User: What surface does this nanobody cover on the peptidase C39-like domain-containing protein from Bacilli?

Target: MRVLLNVNGRSQYSSDIRPEYQNSACGPTTAHVILNYLCEDETIRTKDVNELYKFLGGTKIGLFKWRMIRNLRRLLGEDWCIEECTLTQAIEQLRLGNPVAMKFDVYFTGQFLKNYTPLYKYHWVPLIGYEIKDNELYLTIHDNGGRNRDSQIRTFKYDDNRKILSFVKIEKEKH

Starting nanobody: EVQLVESGGGVVQPGGSLRLSCVASRITVKNRRMAWYRQTPGNQRDWLATITKFGQILYADSVKGRFTVSRDNAKNTVYLQMNSLRPEDTALYYCRDVWNSYWGQGTLVTVSS

Here is the predicted structure of the unmutated complex.
């Protein structure tokens, strides 16, 4: 089974992002990418990455997951459900056309003391797809770019990274 | 309040075809995420397909190539065209307004000889 959402990625190193933010802007960039995808056709206030960096409480060491959740709830209001979710719930979000904020974090998961080689040690990315092939789960992301390149779509094995992954769903609950 | 009305279910032989309709009121289906599910007794609803707000269509593997989703904005309707039907496709079929989490009442499809 395969799902891939047509999400436009963005480099966290784009020239319109303040240089002092760029190395730690993966969280705000992830939020920006997801909100722009979800809110394109509706009247909703969408901040640029610099504004999101400040509003979400970005730091030079990254954006803490609890800050991402708390501050997105404050930004978007009660019509939105923003919460950490399971892998199963993240896949359901993808099936329903919702990208998911996904975090790699060896430090808060206690994996930095092990012989473990994940795709990233610390990174926020928009999760935009998955594939199940030969009983293996693959996840597809935008990588949020590099210093001299735009964001690229990357696919990786879930099992190789599962110990350090967490997911935050971002969805509008309309009354 | 949002209302979704599924129709077009019925009894069909294996290999047959049906077209289900989901007519919406109080919302427009244009640029909305709409989804189709099915349910057998005692089981959770199974996801079948989603039409995203940008018109991308996502299918479960169990129905890919056999089922087609389309949208008619003038009639405010989403369709599920079901081809090459199998006995395991027998279920109650629901459409869903994903953003508002509203469901229709369902339409029954029975595939049997």
């Amino acid at each position: 089974m395969r799902v891939l959402l047509n999400v436009n990625g963005r480099s966290q190193y784009s020239s319109d992002i303040r240089p002092e933010y760029q190395n730690s802007a993966c969280g705000p960039t992830t939020a920006h990418v997801i909100l722009n995808y979800l809110c394109e056709d509706e009247t909703i206030r969408t901040k640029d990455v610099n504004e999101l960096y400040k509003f979400l409480g970005g730091t030079k060491i990254g954006l803490f997951k609890w800050r991402m959740i708390r501050n997105l709830r404050r930004l978007l209001g009660e019509d939105w459900c923003i919460e950490e979710c399971t892998l199963t719930q993240a896949i359901e979000q993808l099936r329903l056309g919702n990208p998911v904020a996904m975090k790699f974090d060896v430090y808060f998961t206690g994996q930095f003391l092990k012989n473990y080689t994940p795709l990233y040690k610390y990174h926020w990315v928009p999760l935009i797809g998955y594939e199940i092939k030969d009983n293996e789960l693959y996840l597809t992301i935008h990588d949020n770019g590099g210093r001299n390149r735009d964001s690229q779509i990357r696919t990786f094995k879930y099992d190789d990274n599962r110990k350090i992954l967490s997911f935050v769903k971002i969805e509008k609950e309309k009354h | 309040e949002v209302q979704l009305v599924e129709s077009g279910g019925g009894v069909v032989q294996p290999g047959g075809s049906l077209r289900l309709s989901c007519v919406a009121s109080r919302i427009t289906v244009k640029n909305r995420r709409m989804a189709w599910y099915r349910q057998t007794p005692g089981n959770q609803r199974d996801w079948l397909a989603t039409i995203t707000k940008f018109g991308q269509i996502l299918y479960a593997d169990s129905v890919k190539g056999r089922f087609t989703v389309s949208r008619d904005n003038a009639k405010n309707t989403v369709y599920l065209q079901m081809n090459s039907l199998r006995p395991e496709d027998t279920a109650l079929y629901y459409c869903r307004d994903v953003w508002n989490s509203y469901w229709g009442q369902g339409t029954l499809v029975t595939v049997s000889s």

Expert: It covers the target's N-terminal strand and following loop (Met1 to Asn6), the stretches from Tyr37 to Glu40 and Arg95 to Asn98, and the C-terminal tail around Lys172. Numbering is sequential along each chain, not an antibody scheme. All structures and binding outcomes here are computed, not measured.

User: What does T50D+L58D+N100E do?

Expert: The binder's Thr50 hydrogen-bonds to the target's Arg95 backbone and rests on Leu96, Leu58 lies against Val3, and Asn100 grazes the tail. Computed binding goes down sharply, and no reliable pose emerges. Carboxylates probably suit those nonpolar contacts poorly, though no single mutation can be blamed.

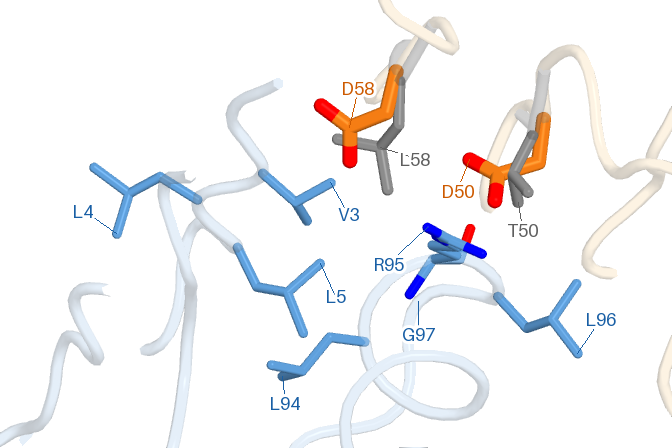
L58D and T50D, overlaid on the earlier pose near target Val3, Arg95 and Leu96, with old side chains gray, new ones orange and target residues blue. The close-ups each come from a single predicted structure, whose polar contacts are dashed; the text goes by what most predictions agree on, which may be fewer bonds.

User: And K53R, in CDR2?

Expert: Lys53 donates a hydrogen bond to the target's Leu38 backbone. Predicted affinity holds level, so the starting design remains the incumbent. Arginine bonds to the target's Tyr37 backbone instead and approaches its like-charged Arg45, while the binder's Trp99 picks up Cys39. The trade appears even.

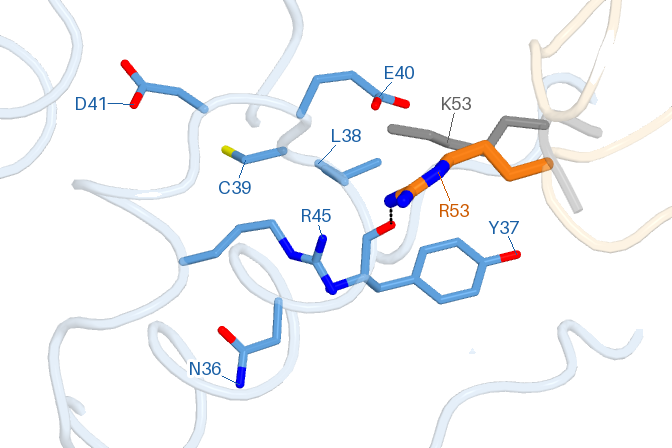
K53R beside target Tyr37, Leu38 and Arg45.

User: What about G55D+W99F?

Expert: Gly55 has no lasting contact, while Trp99 in CDR3 lies against the target's Leu38 and Lys172. Computed binding goes up, making this the incumbent. Phe99 keeps only Lys172, and Asp55 stays clear of the target. The contacts don't explain the gain, which could come from either mutation.

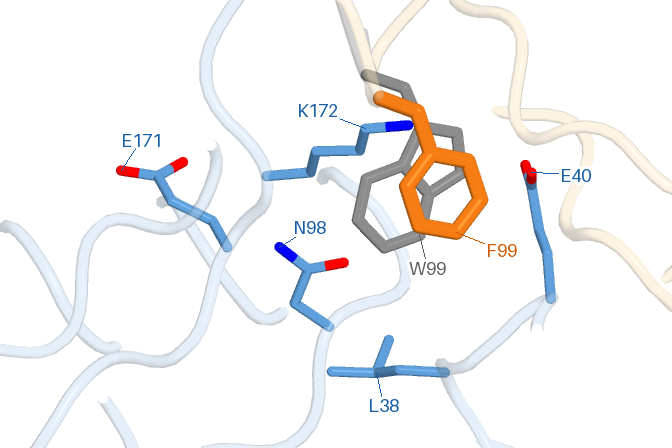
W99F near target Leu38 and Lys172.

User: How does K53R+N100S fare on that background?

Expert: Here Lys53 bonds to the target's Tyr37 backbone, and Asn100 brushes Lys174. Predicted affinity is essentially unchanged, and the incumbent stays. Arg53 reaches the backbones of both Tyr37 and Leu38, but nearby Arg45 may offset that. Ser100 brushes Lys174 much as asparagine does.

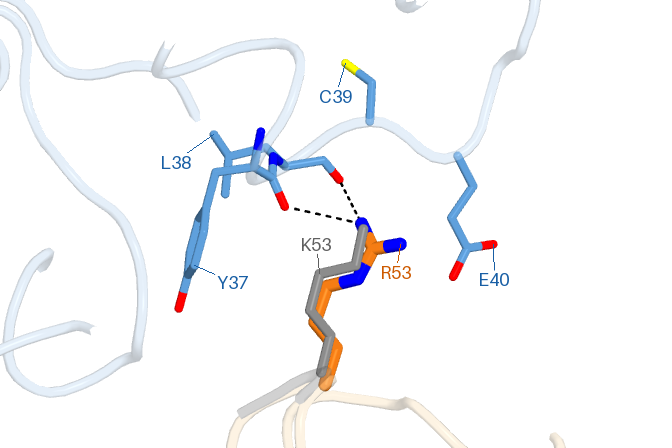
K53R beside target Tyr37 and Leu38.

User: What happens with T52D+Q56I?

Expert: In CDR2, Thr52 skims the target's Tyr37 and Gly97, and Gln56 hydrogen-bonds to the backbones of Leu4 and Asn6. Predicted affinity decreases steeply, with no dependable pose. Isoleucine's side chain cannot form those bonds, and Asp52 may bury a charge; either could be responsible.

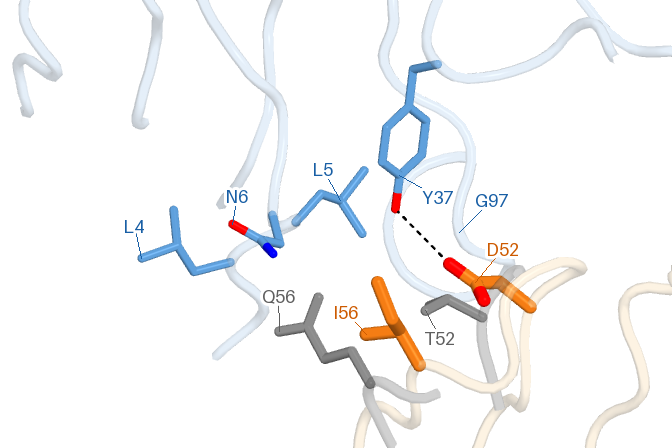
Q56I and T52D near target Leu4, Asn6, Tyr37 and Gly97.

User: And R33H+K53R+N100S?

Expert: Arg33 in CDR1 lies over the target's Gly97 and bonds to Asn98 and the Leu96 backbone. Lys53 holds the Tyr37 backbone, and Asn100 grazes Lys174. Predicted affinity increases, and all three mutations enter the incumbent.

His33 both touches Gly97 and bonds to its backbone, Arg53 keeps the Tyr37 bond, and Ser100 sits free. The binder's framework Trp47 gains a bond to the target's Arg95 backbone. Since K53R+N100S was neutral, histidine seems to make the difference, at least in their company, perhaps by letting the binder seat more snugly.

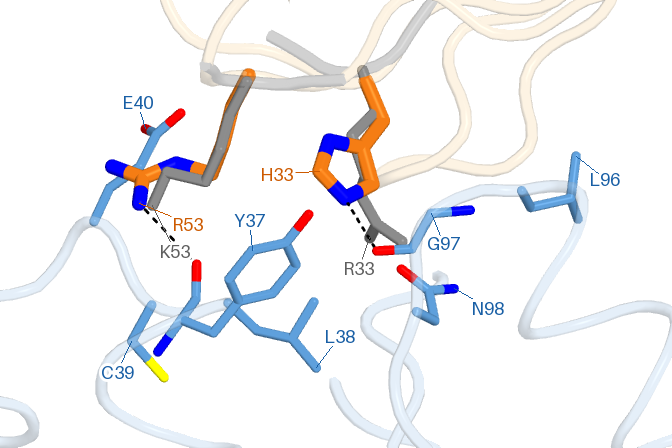
R33H and K53R near target Gly97, Asn98 and Tyr37.

User: What does F99N do?

Expert: In the incumbent, Phe99 only lightly touches the target's Leu38, Glu40, Asn98 and tail. Computed binding stays about the same, so phenylalanine is retained. Asn99 makes a main-chain hydrogen bond with the backbone of Lys174. The ring appears dispensable in this design.

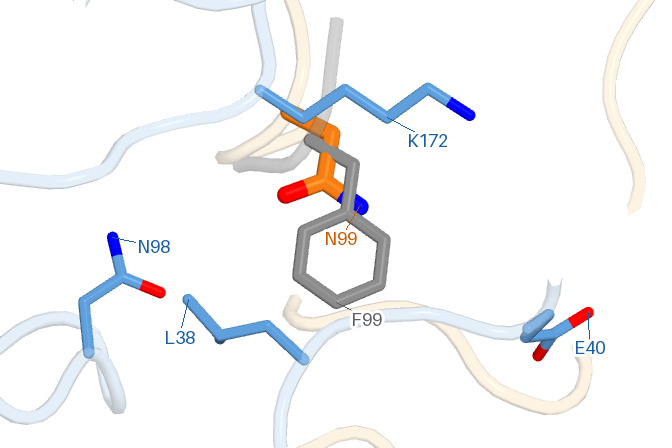
F99N among target Leu38, Glu40, Asn98 and Lys172.

User: How about H33L?

Expert: His33 sits against the target's Gly97 and bonds to its backbone. With leucine, computed binding goes down a long way, and the model cannot place the binder with confidence. Histidine and arginine both offer hydrogen-bond donors to this loop, and leucine's lack of one is the likely problem.

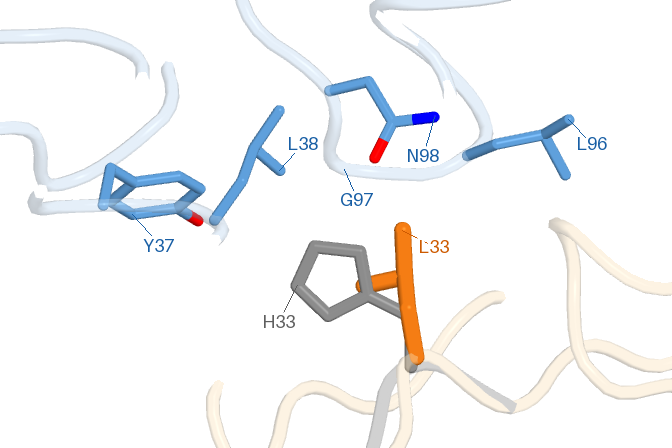
H33L, overlaid on the earlier pose beside target Leu96, Gly97 and Asn98.

User: What comes of V98K+F99Y+S101G in CDR3?

Expert: The binder's Val98 nestles against the target's Leu96, Phe99 has only glancing contacts, and Ser101 skims Lys172 and Glu173. There is a large decrease in predicted affinity, and no trustworthy pose. A charged lysine at a hydrophobic contact is a plausible cause, but it is not isolated from the other mutations.

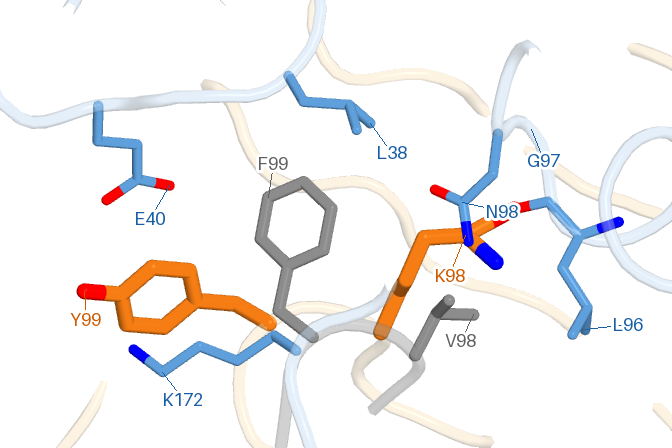
F99Y and V98K near target Leu38, Leu96 and Lys172.

User: What if R53K restores the lysine?

Expert: Arg53 bonds to the target's Tyr37 backbone. Computed binding goes down, so arginine stays. Lys53 bonds to both the Tyr37 and Leu38 backbones and touches Leu38, and Phe99 gains Lys172, yet the binder's Trp47 loses its bond to Arg95. Because swapping lysine and arginine was neutral earlier, arginine's advantage may depend on the pose adopted with His33.

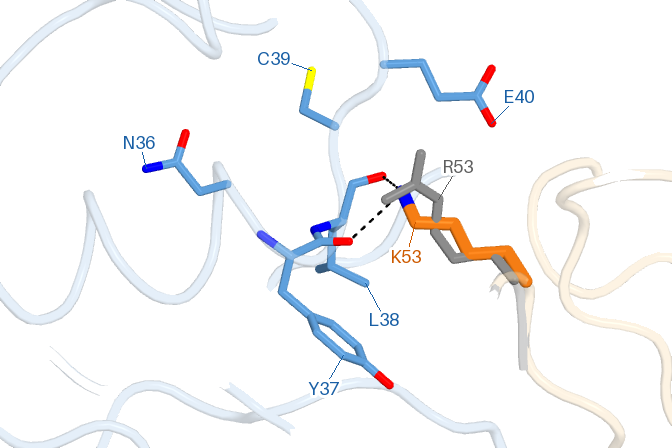
R53K beside target Tyr37 and Leu38.

User: And Q56N?

Expert: Gln56 bonds to the target's Leu4 and Asn6 backbones while lying along Leu5 and Asn6. Predicted affinity decreases drastically, leaving no credible pose. Asparagine has the same amide but is one carbon shorter, so it probably cannot reach both partners. The earlier Ile56 variant would lack these bonds too.

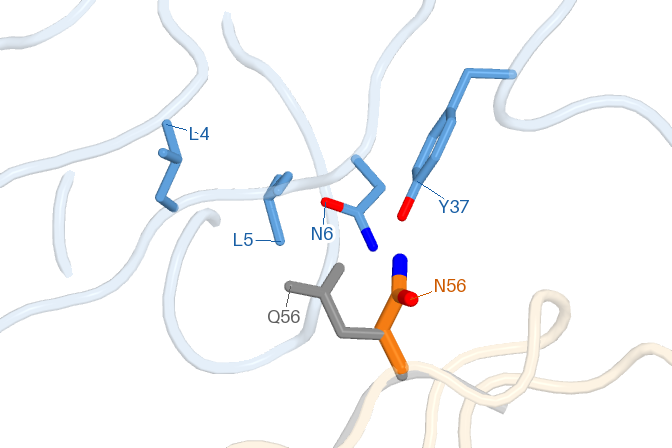
Q56N, overlaid on the earlier pose near target Leu4, Leu5 and Asn6.

User: What does S100W do?

Expert: Ser100 makes no persistent contact with the target. Computed binding goes down heavily with tryptophan. The new ring merely grazes Lys174 and His175, although Phe99 gains contact with Lys172. Such bulk may disturb CDR3 without finding a pocket, but the contacts alone don't account for the drop.

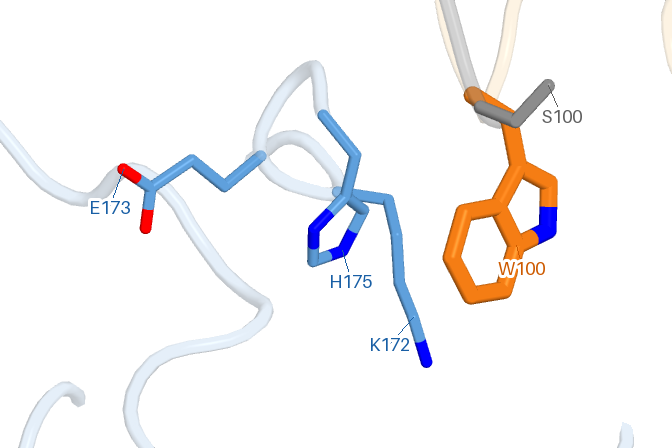
S100W near target Lys172, Glu173 and His175.

User: And S100G?

Expert: This replaces the same unengaged serine. Predicted affinity increases, and Gly100 joins the incumbent. It lightly touches the target's Lys172, Glu173 and Lys174, while neighbouring Phe99 settles against Leu38. Having no side chain may help the loop lie along the tail.

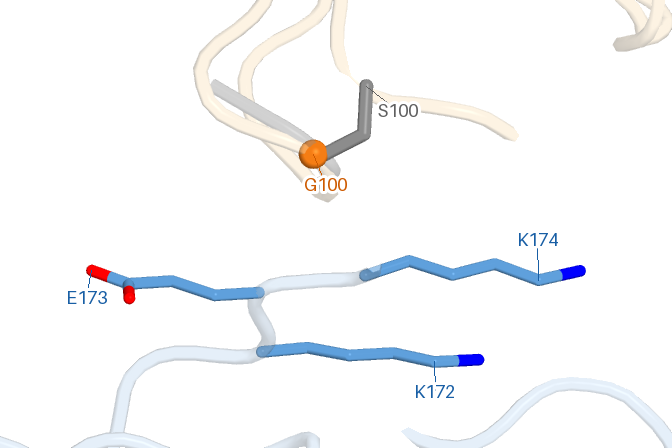
S100G alongside target Lys172, Glu173 and Lys174.

User: How does I57L+G100S turn out?

Expert: Ile57 in CDR2 has no regular contact, and Gly100 skims the target's tail. Computed binding goes down markedly, so the incumbent stands. Leu57 is also unengaged, Ser100 brushes only Lys174, and Phe99 loses its hold on Leu38. Leucine might unsettle the flanking Gln56 and Leu58, but this pair cannot separate that from the loss of glycine.

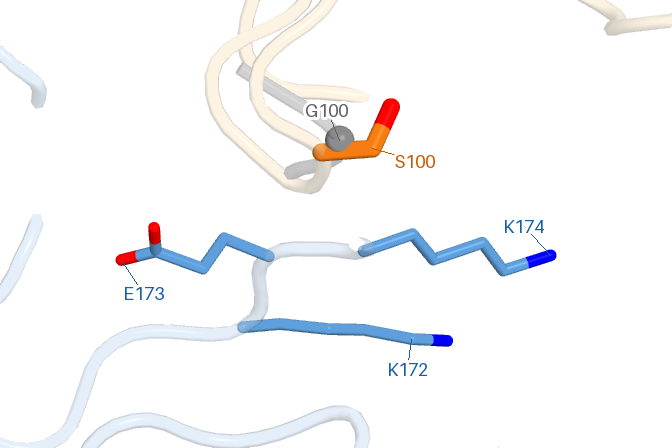
G100S near target Lys172, Glu173 and Lys174.

User: What about F54M?

Expert: The binder's Phe54 rests against the target's Tyr37. A decrease in predicted affinity follows. Met54 forms no stable contact, and Phe99 gaining Lys172 does not compensate. A flat, rigid ring probably fits the tyrosine better than a flexible chain does.

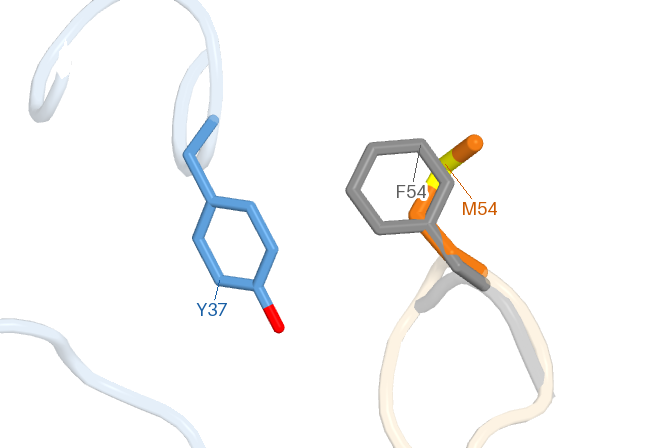
F54M beside target Tyr37.

User: And K30R+N31G, in CDR1?

Expert: Lys30 stays off the target, and Asn31 just brushes its Glu40. Computed binding hardly moves, and neither mutation is kept. Arg30 is likewise free, and Gly31 still brushes Glu40, suggesting a tolerant edge of the interface.

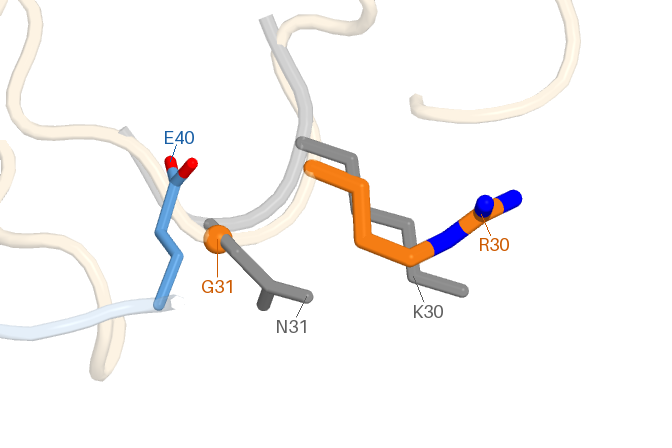
N31G and K30R near target Glu40.

User: What happens with M34F+G100S?

Expert: Met34 in CDR1 does not engage the target, while Gly100 skims its tail. Predicted affinity is about level, so the incumbent remains. Phe34 makes no lasting contact, and Ser100 grazes Lys172 and Glu173. Unless Phe34 compensates, glycine's edge over serine is modest, which casts suspicion on I57L in the earlier pair.

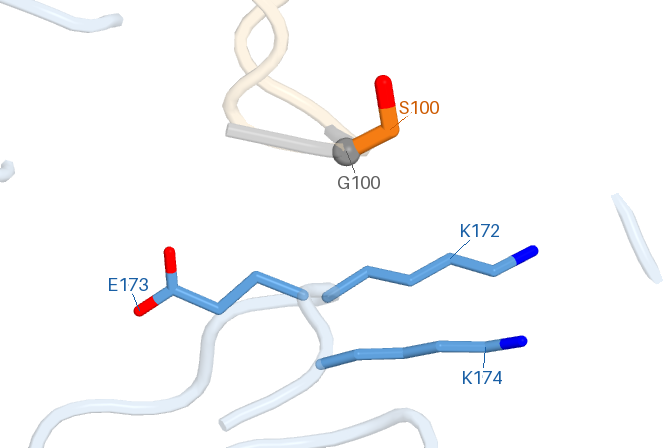
G100S alongside target Lys172, Glu173 and Lys174.

User: Which design is best overall?

Expert: The one carrying R33H+K53R+G55D+W99F+N100G. Its predicted affinity is far above that of the starting design, and its interface is confidently modelled.

Its sequence: EVQLVESGGGVVQPGGSLRLSCVASRITVKNRHMAWYRQTPGNQRDWLATITRFDQILYADSVKGRFTVSRDNAKNTVYLQMNSLRPEDTALYYCRDVFGSYWGQGTLVTVSS

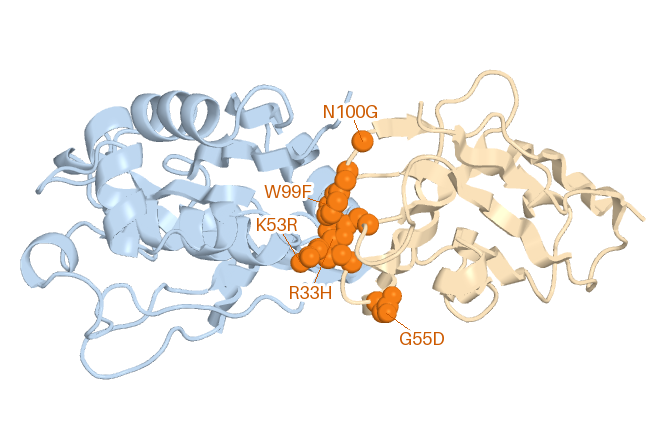
The final complex, with the target pale blue, the binder pale orange and side chains that differ from the start as orange spheres.

User: So what does this target want from a binder?

Expert: The predictions favor hydrogen bonds to exposed target backbone, from side chains of suitable reach. On the binder, that means Gln56 for Leu4 and Asn6, His33 for Gly97 and, alongside that histidine, Arg53 for Tyr37. Thr50 and Asp61 also bond to backbone, at Arg95 and Met1.

They favor nonpolar contacts around those bonds, notably an aromatic ring at binder position 54 against the target's Tyr37. The binder's Leu58 covers Val3 and Leu5, its Trp47 meets Arg95, and its Val98 and framework Tyr37 meet Leu96, though none is tested singly. Along the target's tail, the binder's Arg96 forms a salt bridge with Glu171 and Tyr102 lies against Lys174. Position 100 does best small, while positions 30, 31 and 99 appear to allow some variety.

The predictions argue against shortening Gln56, putting leucine at 33, giving up the ring at 54 or adding bulk at 100. With less certainty, since these mutations come in groups, they also disfavor charges at 50, 52, 58 and 98, and leucine at 57.